Antibody Fv design against a Weeksellaceae YopX domain protein

The target was a YopX protein domain-containing protein from Weeksellaceae, possibly a single domain of it. Its site combined strands bearing aromatic and aliphatic side chains with loops rich in charged and polar ones.

Target sequence: MKTIGYYRLRNKNKVEGFAKEIDGVTYFKGYNEFSWHENALQFDTIDIGIDILDKRNRRLFTNDIVLYKVSKKPFLRTGFVVYEPKLKEFGIVDQQSFHFTPFYVEGLCLFDHDKLEVISHLFTKKEKTK

Starting Fv: VH: QVQLVQSGAEVKKPGASVKVSCKGSGYTSSLDGSHWVRQAPGQRLEWIGEILLYYGITRYNQKFKGRVTLTVDISASTAYMELSSLRSEDTAVYYCARSSHEKRAMEIWGQGTLVTVSS VL: DVVMTQSPLSLPVTPGEPASISCRSSQSVLDDDGNNRLNWYLQKPGQSPQLLIYGASNRFSGVPDRFSGSGSGTDFTLKISRVEAEDVGVYYCMQGLEGPDTFGQGTKVEIK

Nothing was measured: every structure and outcome here is a computed prediction. Numbering runs sequentially along each chain, and residues without a chain label belong to the target.

At the start, heavy-chain L52, Y55 and I57 in CDR-H2 covered a hydrophobic patch formed by target F80, V82, F98 and L122, while heavy-chain R59 hydrogen-bonded to the Q96 backbone. CDR-H1 met E84, V93 and F100, and light-chain carboxylates paired with target K73 and R77. Each variant was built on the best design so far, called the working design.

The predicted binding call for heavy-chain Y55L/light-chain E98Q was a loss. The tyrosine had spanned F80, V82 and L122, whereas leucine reached only V82. The glutamine gave up the salt bridge to R77, although light-chain D32 switched to that arginine and light-chain D33 took over target K73. With those charges still paired, the reduced hydrophobic cover seemed the likelier cost.

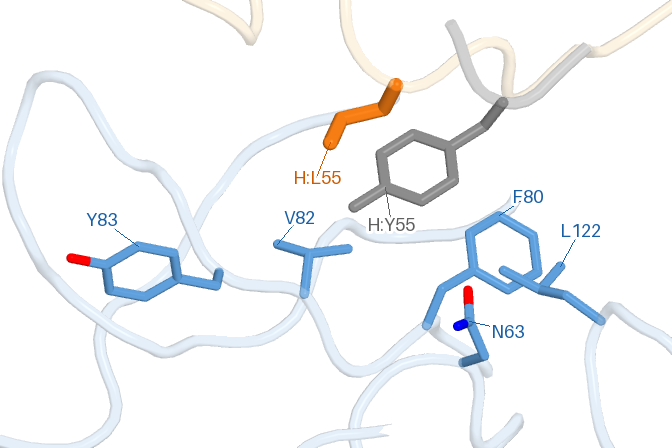
Heavy-chain Y55L near target F80, V82 and L122, with the old side chain gray, the new one orange and target residues blue. In every panel, a dashed line is a polar contact in that particular model; the text counts only contacts that most of the models share.

With heavy-chain I57Y/R59W, modelled binding deteriorated sharply. The isoleucine had rested against F80, F98 and L122, and the arginine had held the Q96 backbone while lying along S97 and F98. The variant could not be placed reliably, so crowding by the larger rings was only a possible explanation.

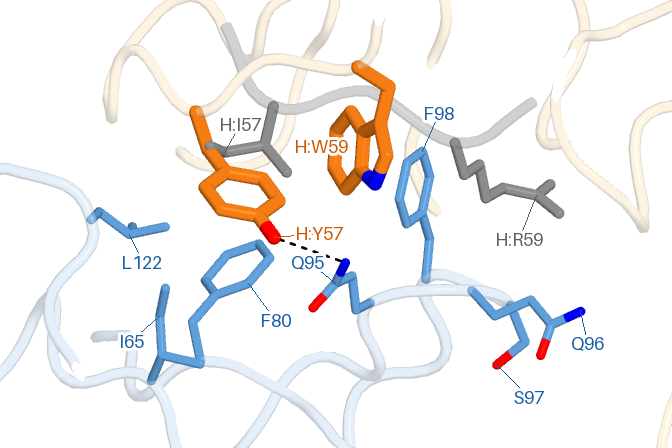
Heavy-chain I57Y/R59W near target F80, Q96, S97, F98 and L122.

Heavy-chain S30A/light-chain D33Y was predicted to be an equivalent binder. Alanine lacked the hydroxyl that had bonded to E84, while the tyrosine settled against H99, T101 and L110, and light-chain R37 gained a hydrogen bond to target H99. Gains and losses may have cancelled, and neither swap was kept.

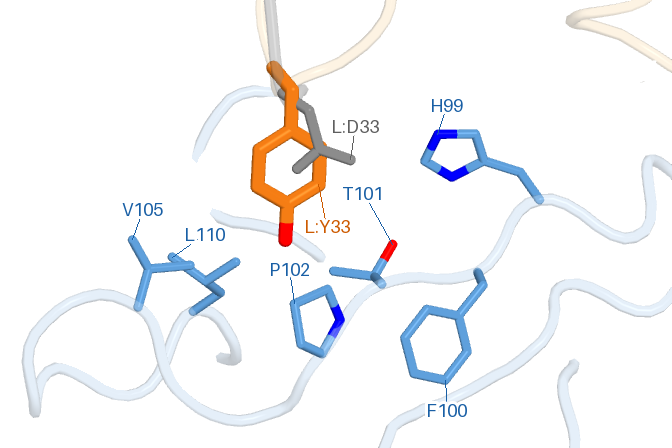
Light-chain D33Y near target H99, T101 and L110.

For light-chain D31N/R37K, the computed call was a gain, and this became the working design. Both original CDR-L1 residues had only grazed H99. The lysine now packed against it, while the asparagine found no lasting partner. Light-chain G96 also made a backbone hydrogen bond to target H99, and heavy-chain E102 formed a salt bridge with target K86. The interface may have settled more closely, though neither swap could be credited alone.

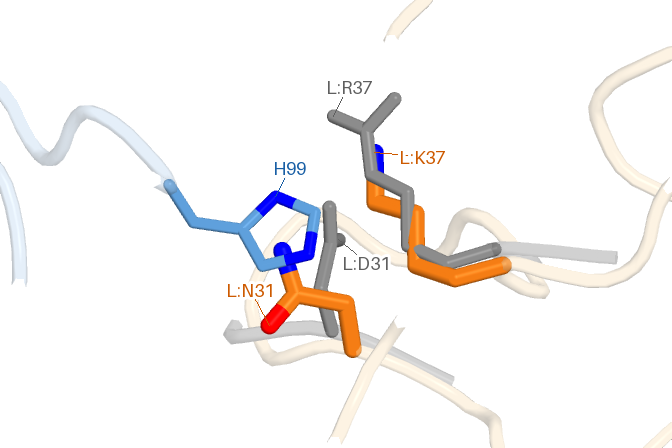
Light-chain D31N/R37K near target H99.

With heavy-chain E50D/I57N, predicted binding fell below that of the working design. The shorter aspartate still touched F98, and the asparagine kept F80 and F98 but lost L122. A polar amide was probably a poor substitute for isoleucine on so greasy a surface.

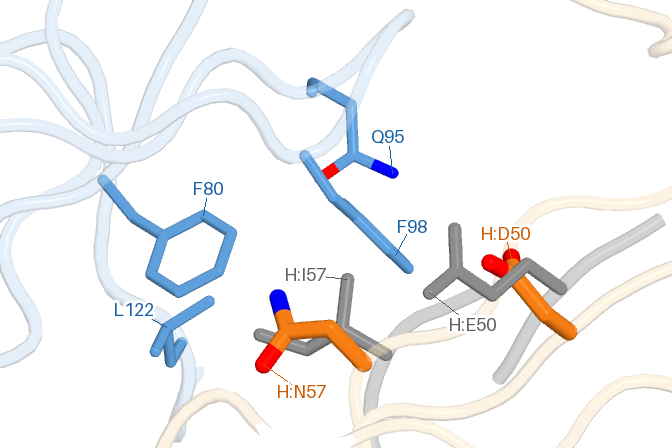
Heavy-chain E50D/I57N near target F80, F98 and L122.

The verdict on heavy-chain Y55L/I57D was a severely impaired binder in the prediction. Leucine merely brushed F80 and V82, aspartate retained only F80, and neither reached L122. Uncovering the hydrophobic patch while placing a charge against it could explain the size of the drop.

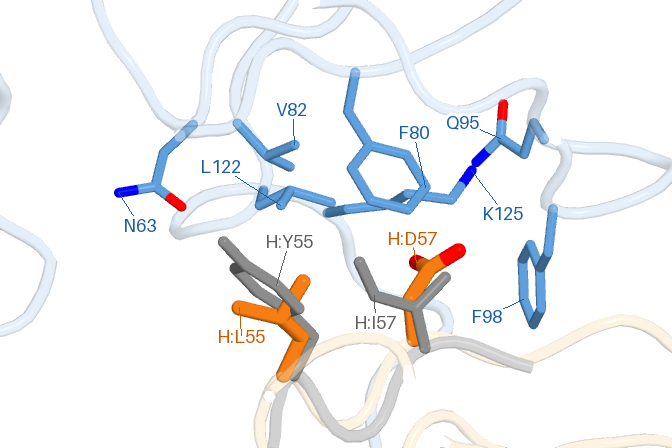
Heavy-chain Y55L/I57D near target F80, V82, F98 and L122.

The modelled call for heavy-chain R59F/light-chain G96S was a large loss. Phenylalanine cannot reproduce the arginine's hydrogen bond to Q96, and serine might have strained the loop where the glycine backbone bonded to H99. No dependable arrangement of the complex emerged to test either idea.

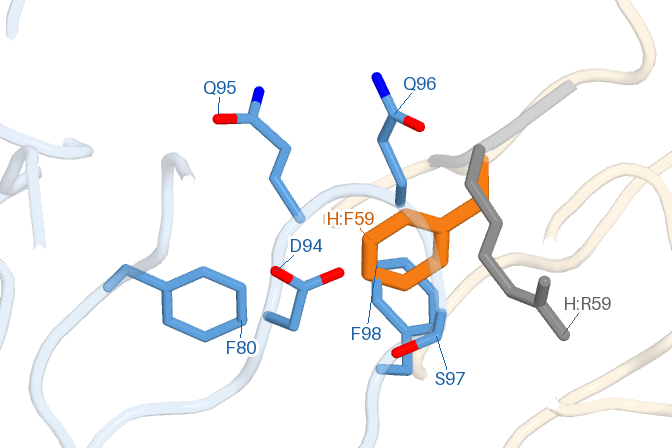
Heavy-chain R59F, overlaid on the earlier design's pose, near target Q96, S97 and F98.

With heavy-chain L31N/R59Y, expected binding deteriorated steeply. The leucine had sat among V82, V93 and F100, nonpolar surroundings unlikely to suit asparagine, and an aromatic ring again replaced the arginine that held Q96. The binding geometry was uncertain, and the swaps' effects could not be separated.

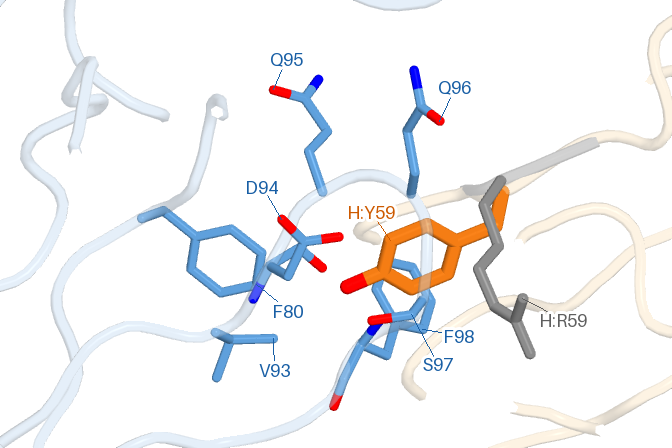
Heavy-chain R59Y, overlaid on the earlier design's pose, near target Q96, S97 and F98.

Heavy-chain H101L/light-chain G34S was predicted to be an improved binder, and both swaps were carried forward. In CDR-H3, leucine kept the histidine's contacts with E84 and F100 and added L87. Heavy-chain S30 gained a backbone hydrogen bond to target E84, although heavy-chain L52 slipped off target F80. The light-chain position stayed clear of steady contact, so better hydrophobic fit by the new leucine was the more plausible cause.

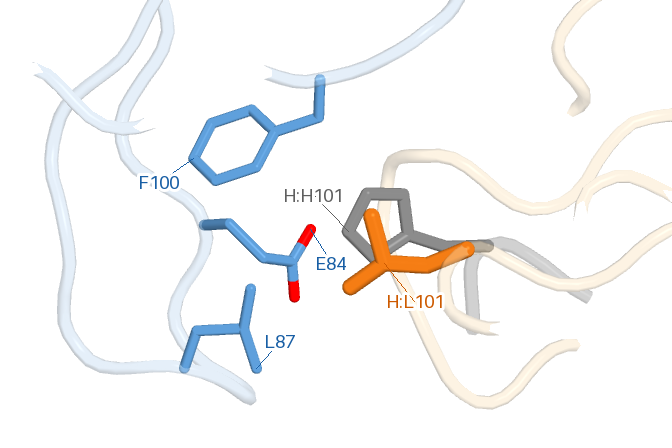
Heavy-chain H101L near target E84, L87 and F100.

The computed call for light-chain N31G was no change, so the asparagine stayed. Neither residue engaged the target consistently, suggesting that this side chain contributed little. Heavy-chain L52 regained target F80 without evident benefit.

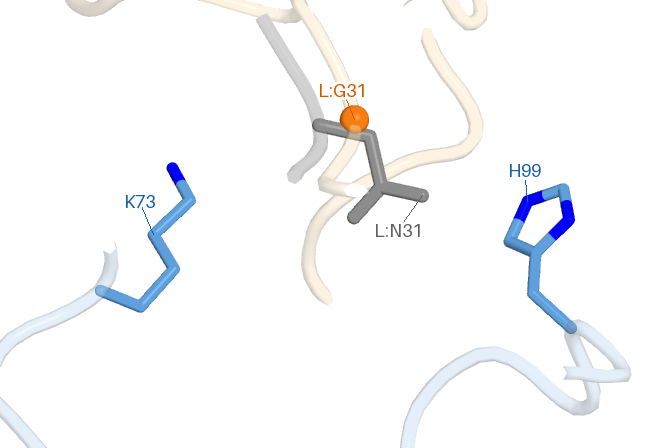
Light-chain N31G near target K73 and H99.

With light-chain L30Y/D32T, modelled binding held steady, and the working design was retained. Tyrosine skimmed K73 as leucine had, and threonine preserved the aspartate's packing against V70 and K73. This edge of CDR-L1 appeared tolerant of different chemistry.

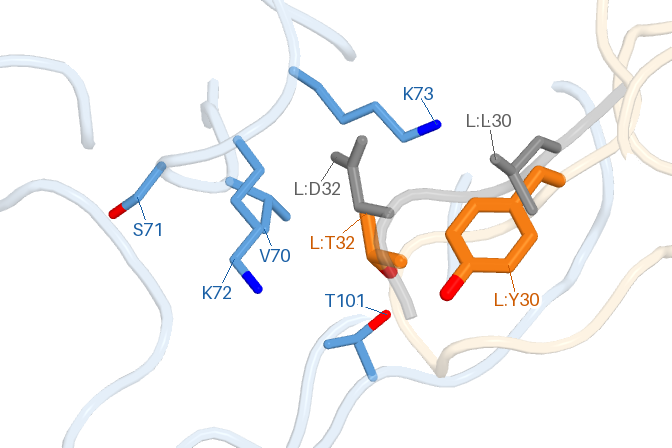
Light-chain L30Y/D32T near target V70 and K73.

Heavy-chain L52F/light-chain L30F came out as a greatly impaired binder in the prediction. The heavy-chain leucine had leaned on target F98, while the light-chain one hardly reached target K73 and had already tolerated tyrosine. That pointed toward excess bulk in CDR-H2, although the variant's placement was too uncertain to show a clash.

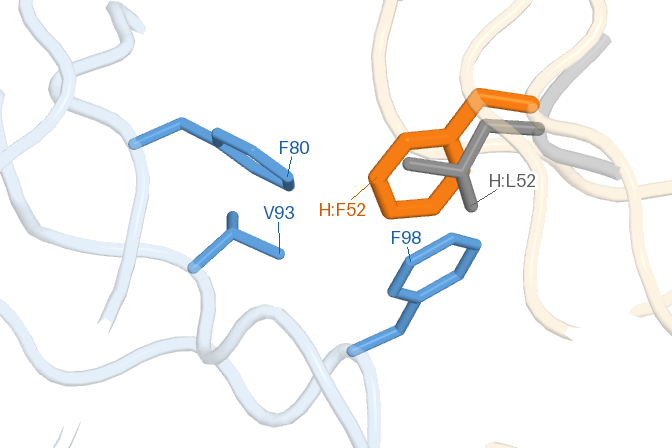
Heavy-chain L52F near target F80, V93 and F98.

For heavy-chain T28S/light-chain S34G, the predicted call was no change, and neither swap was adopted. The new serine hydrogen-bonded to K86, but neighbouring heavy-chain S29 traded its bond to target E84 for packing against that lysine, perhaps an even exchange. The restored glycine, like the serine it replaced, had no regular target partner.

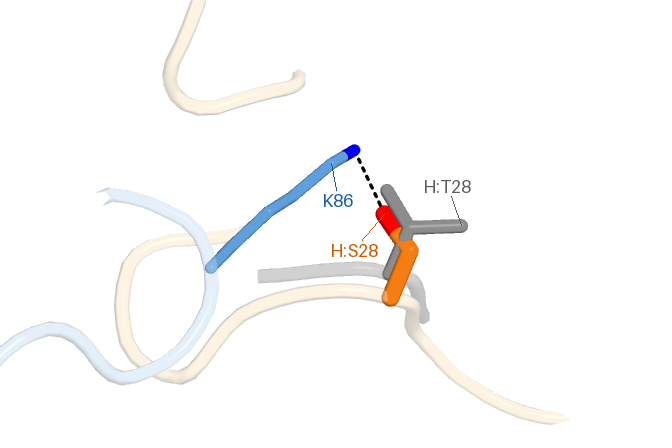
Heavy-chain T28S near target K86.

With heavy-chain I57F/T58K, computed binding weakened. Phenylalanine kept the isoleucine's partners and added V82, while lysine, like threonine, scarcely met F98. Heavy-chain Y55 gained a hydrogen bond to the target's Y83 backbone, but light-chain K37 left target H99. These mixed changes did not clearly explain the decline.

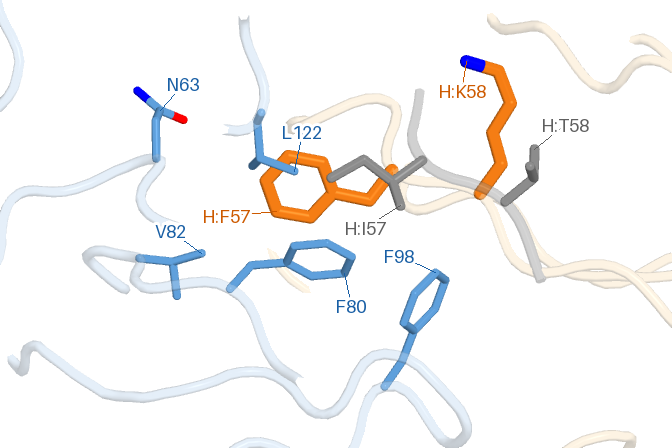
Heavy-chain I57F/T58K near target F80, V82, F98 and L122.

The predicted verdict on light-chain E98H was an improved binder, which became the working design. The glutamate had formed salt bridges with K73 and R77, whereas histidine only brushed Q96. However, light-chain D32 picked up target R77, the light-chain G99 backbone bonded to target Q96, and heavy-chain L52 returned to target F80. The benefit therefore seemed indirect, arising from better seating of the surrounding loops.

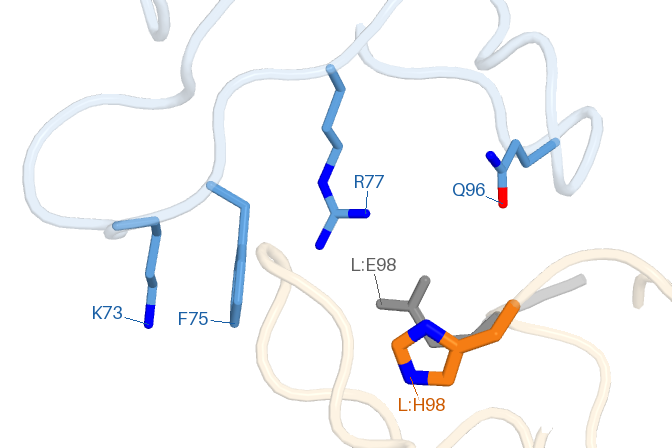
Light-chain E98H near target K73, F75, R77 and Q96.

The modelled call for light-chain G96Y was a large loss. Tyrosine made no more of S97 than glycine's glancing contact had, while light-chain G99 lost target Q96 and heavy-chain L52 lost target F80. A side chain here may disturb the shape of CDR-L3, which would also fit the earlier serine variant.

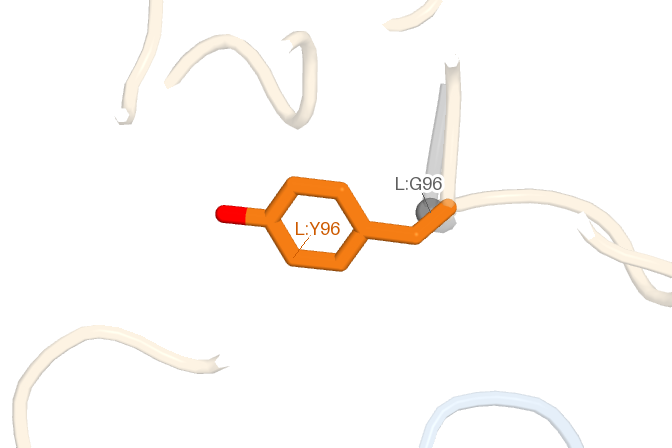
Light-chain G96Y, with no target residue near enough to draw.

With heavy-chain I57L, predicted binding deteriorated. Leucine held F80 and L122 but missed F98. Heavy-chain L52 also left target F80, and target Q96 lost its packing with heavy-chain R59 and its bond to light-chain G99. Since leucine matches isoleucine in size and is similarly hydrophobic, the position of the branch probably mattered.

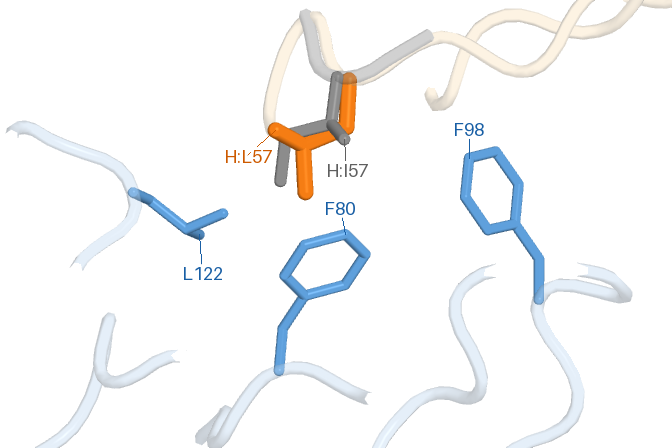
Heavy-chain I57L near target F80, F98 and L122.

The best design overall carried heavy-chain H101L and light-chain D31N/G34S/R37K/E98H. It was predicted to bind far better than the starting Fv, with a confidently modelled interface.

Final Fv: VH: QVQLVQSGAEVKKPGASVKVSCKGSGYTSSLDGSHWVRQAPGQRLEWIGEILLYYGITRYNQKFKGRVTLTVDISASTAYMELSSLRSEDTAVYYCARSSLEKRAMEIWGQGTLVTVSS VL: DVVMTQSPLSLPVTPGEPASISCRSSQSVLNDDSNNKLNWYLQKPGQSPQLLIYGASNRFSGVPDRFSGSGSGTDFTLKISRVEAEDVGVYYCMQGLHGPDTFGQGTKVEIK

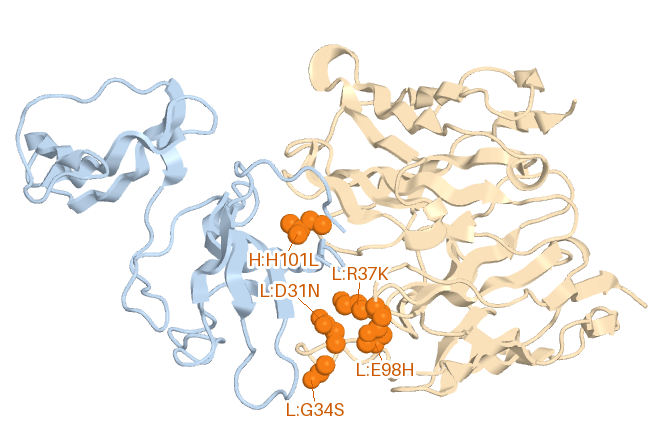
The final complex, with the target pale blue, the binder pale orange and side chains changed from the start as orange spheres.

The predictions favored a closely fitted hydrophobic CDR-H2 over target F80, V82, F98 and L122, supplied by heavy-chain L52, Y55 and I57, with heavy-chain R59 bonding to the target's Q96 backbone. Heavy-chain L31 and L101 provided aliphatic cover around target F100. At the rim, heavy-chain S29 and S30 offered hydrogen bonds to target E84, while heavy-chain E102 and light-chain D32 paired with target K86 and R77, respectively. Target H99 ended up packed against light-chain K37 and hydrogen-bonded to light-chain N31 and D33. Histidine was preferred to glutamate at light-chain position 98, despite making less direct contact.

The predictions disfavored every variant that replaced heavy-chain I57, even with leucine, or light-chain G96. Aromatics at heavy-chain positions 52 and 59, leucine at heavy-chain 55 and asparagine at heavy-chain 31 also looked best avoided, although each was tested only alongside another swap. Modelled binding improved when CDR-H2 was left intact and the loops around it were adjusted.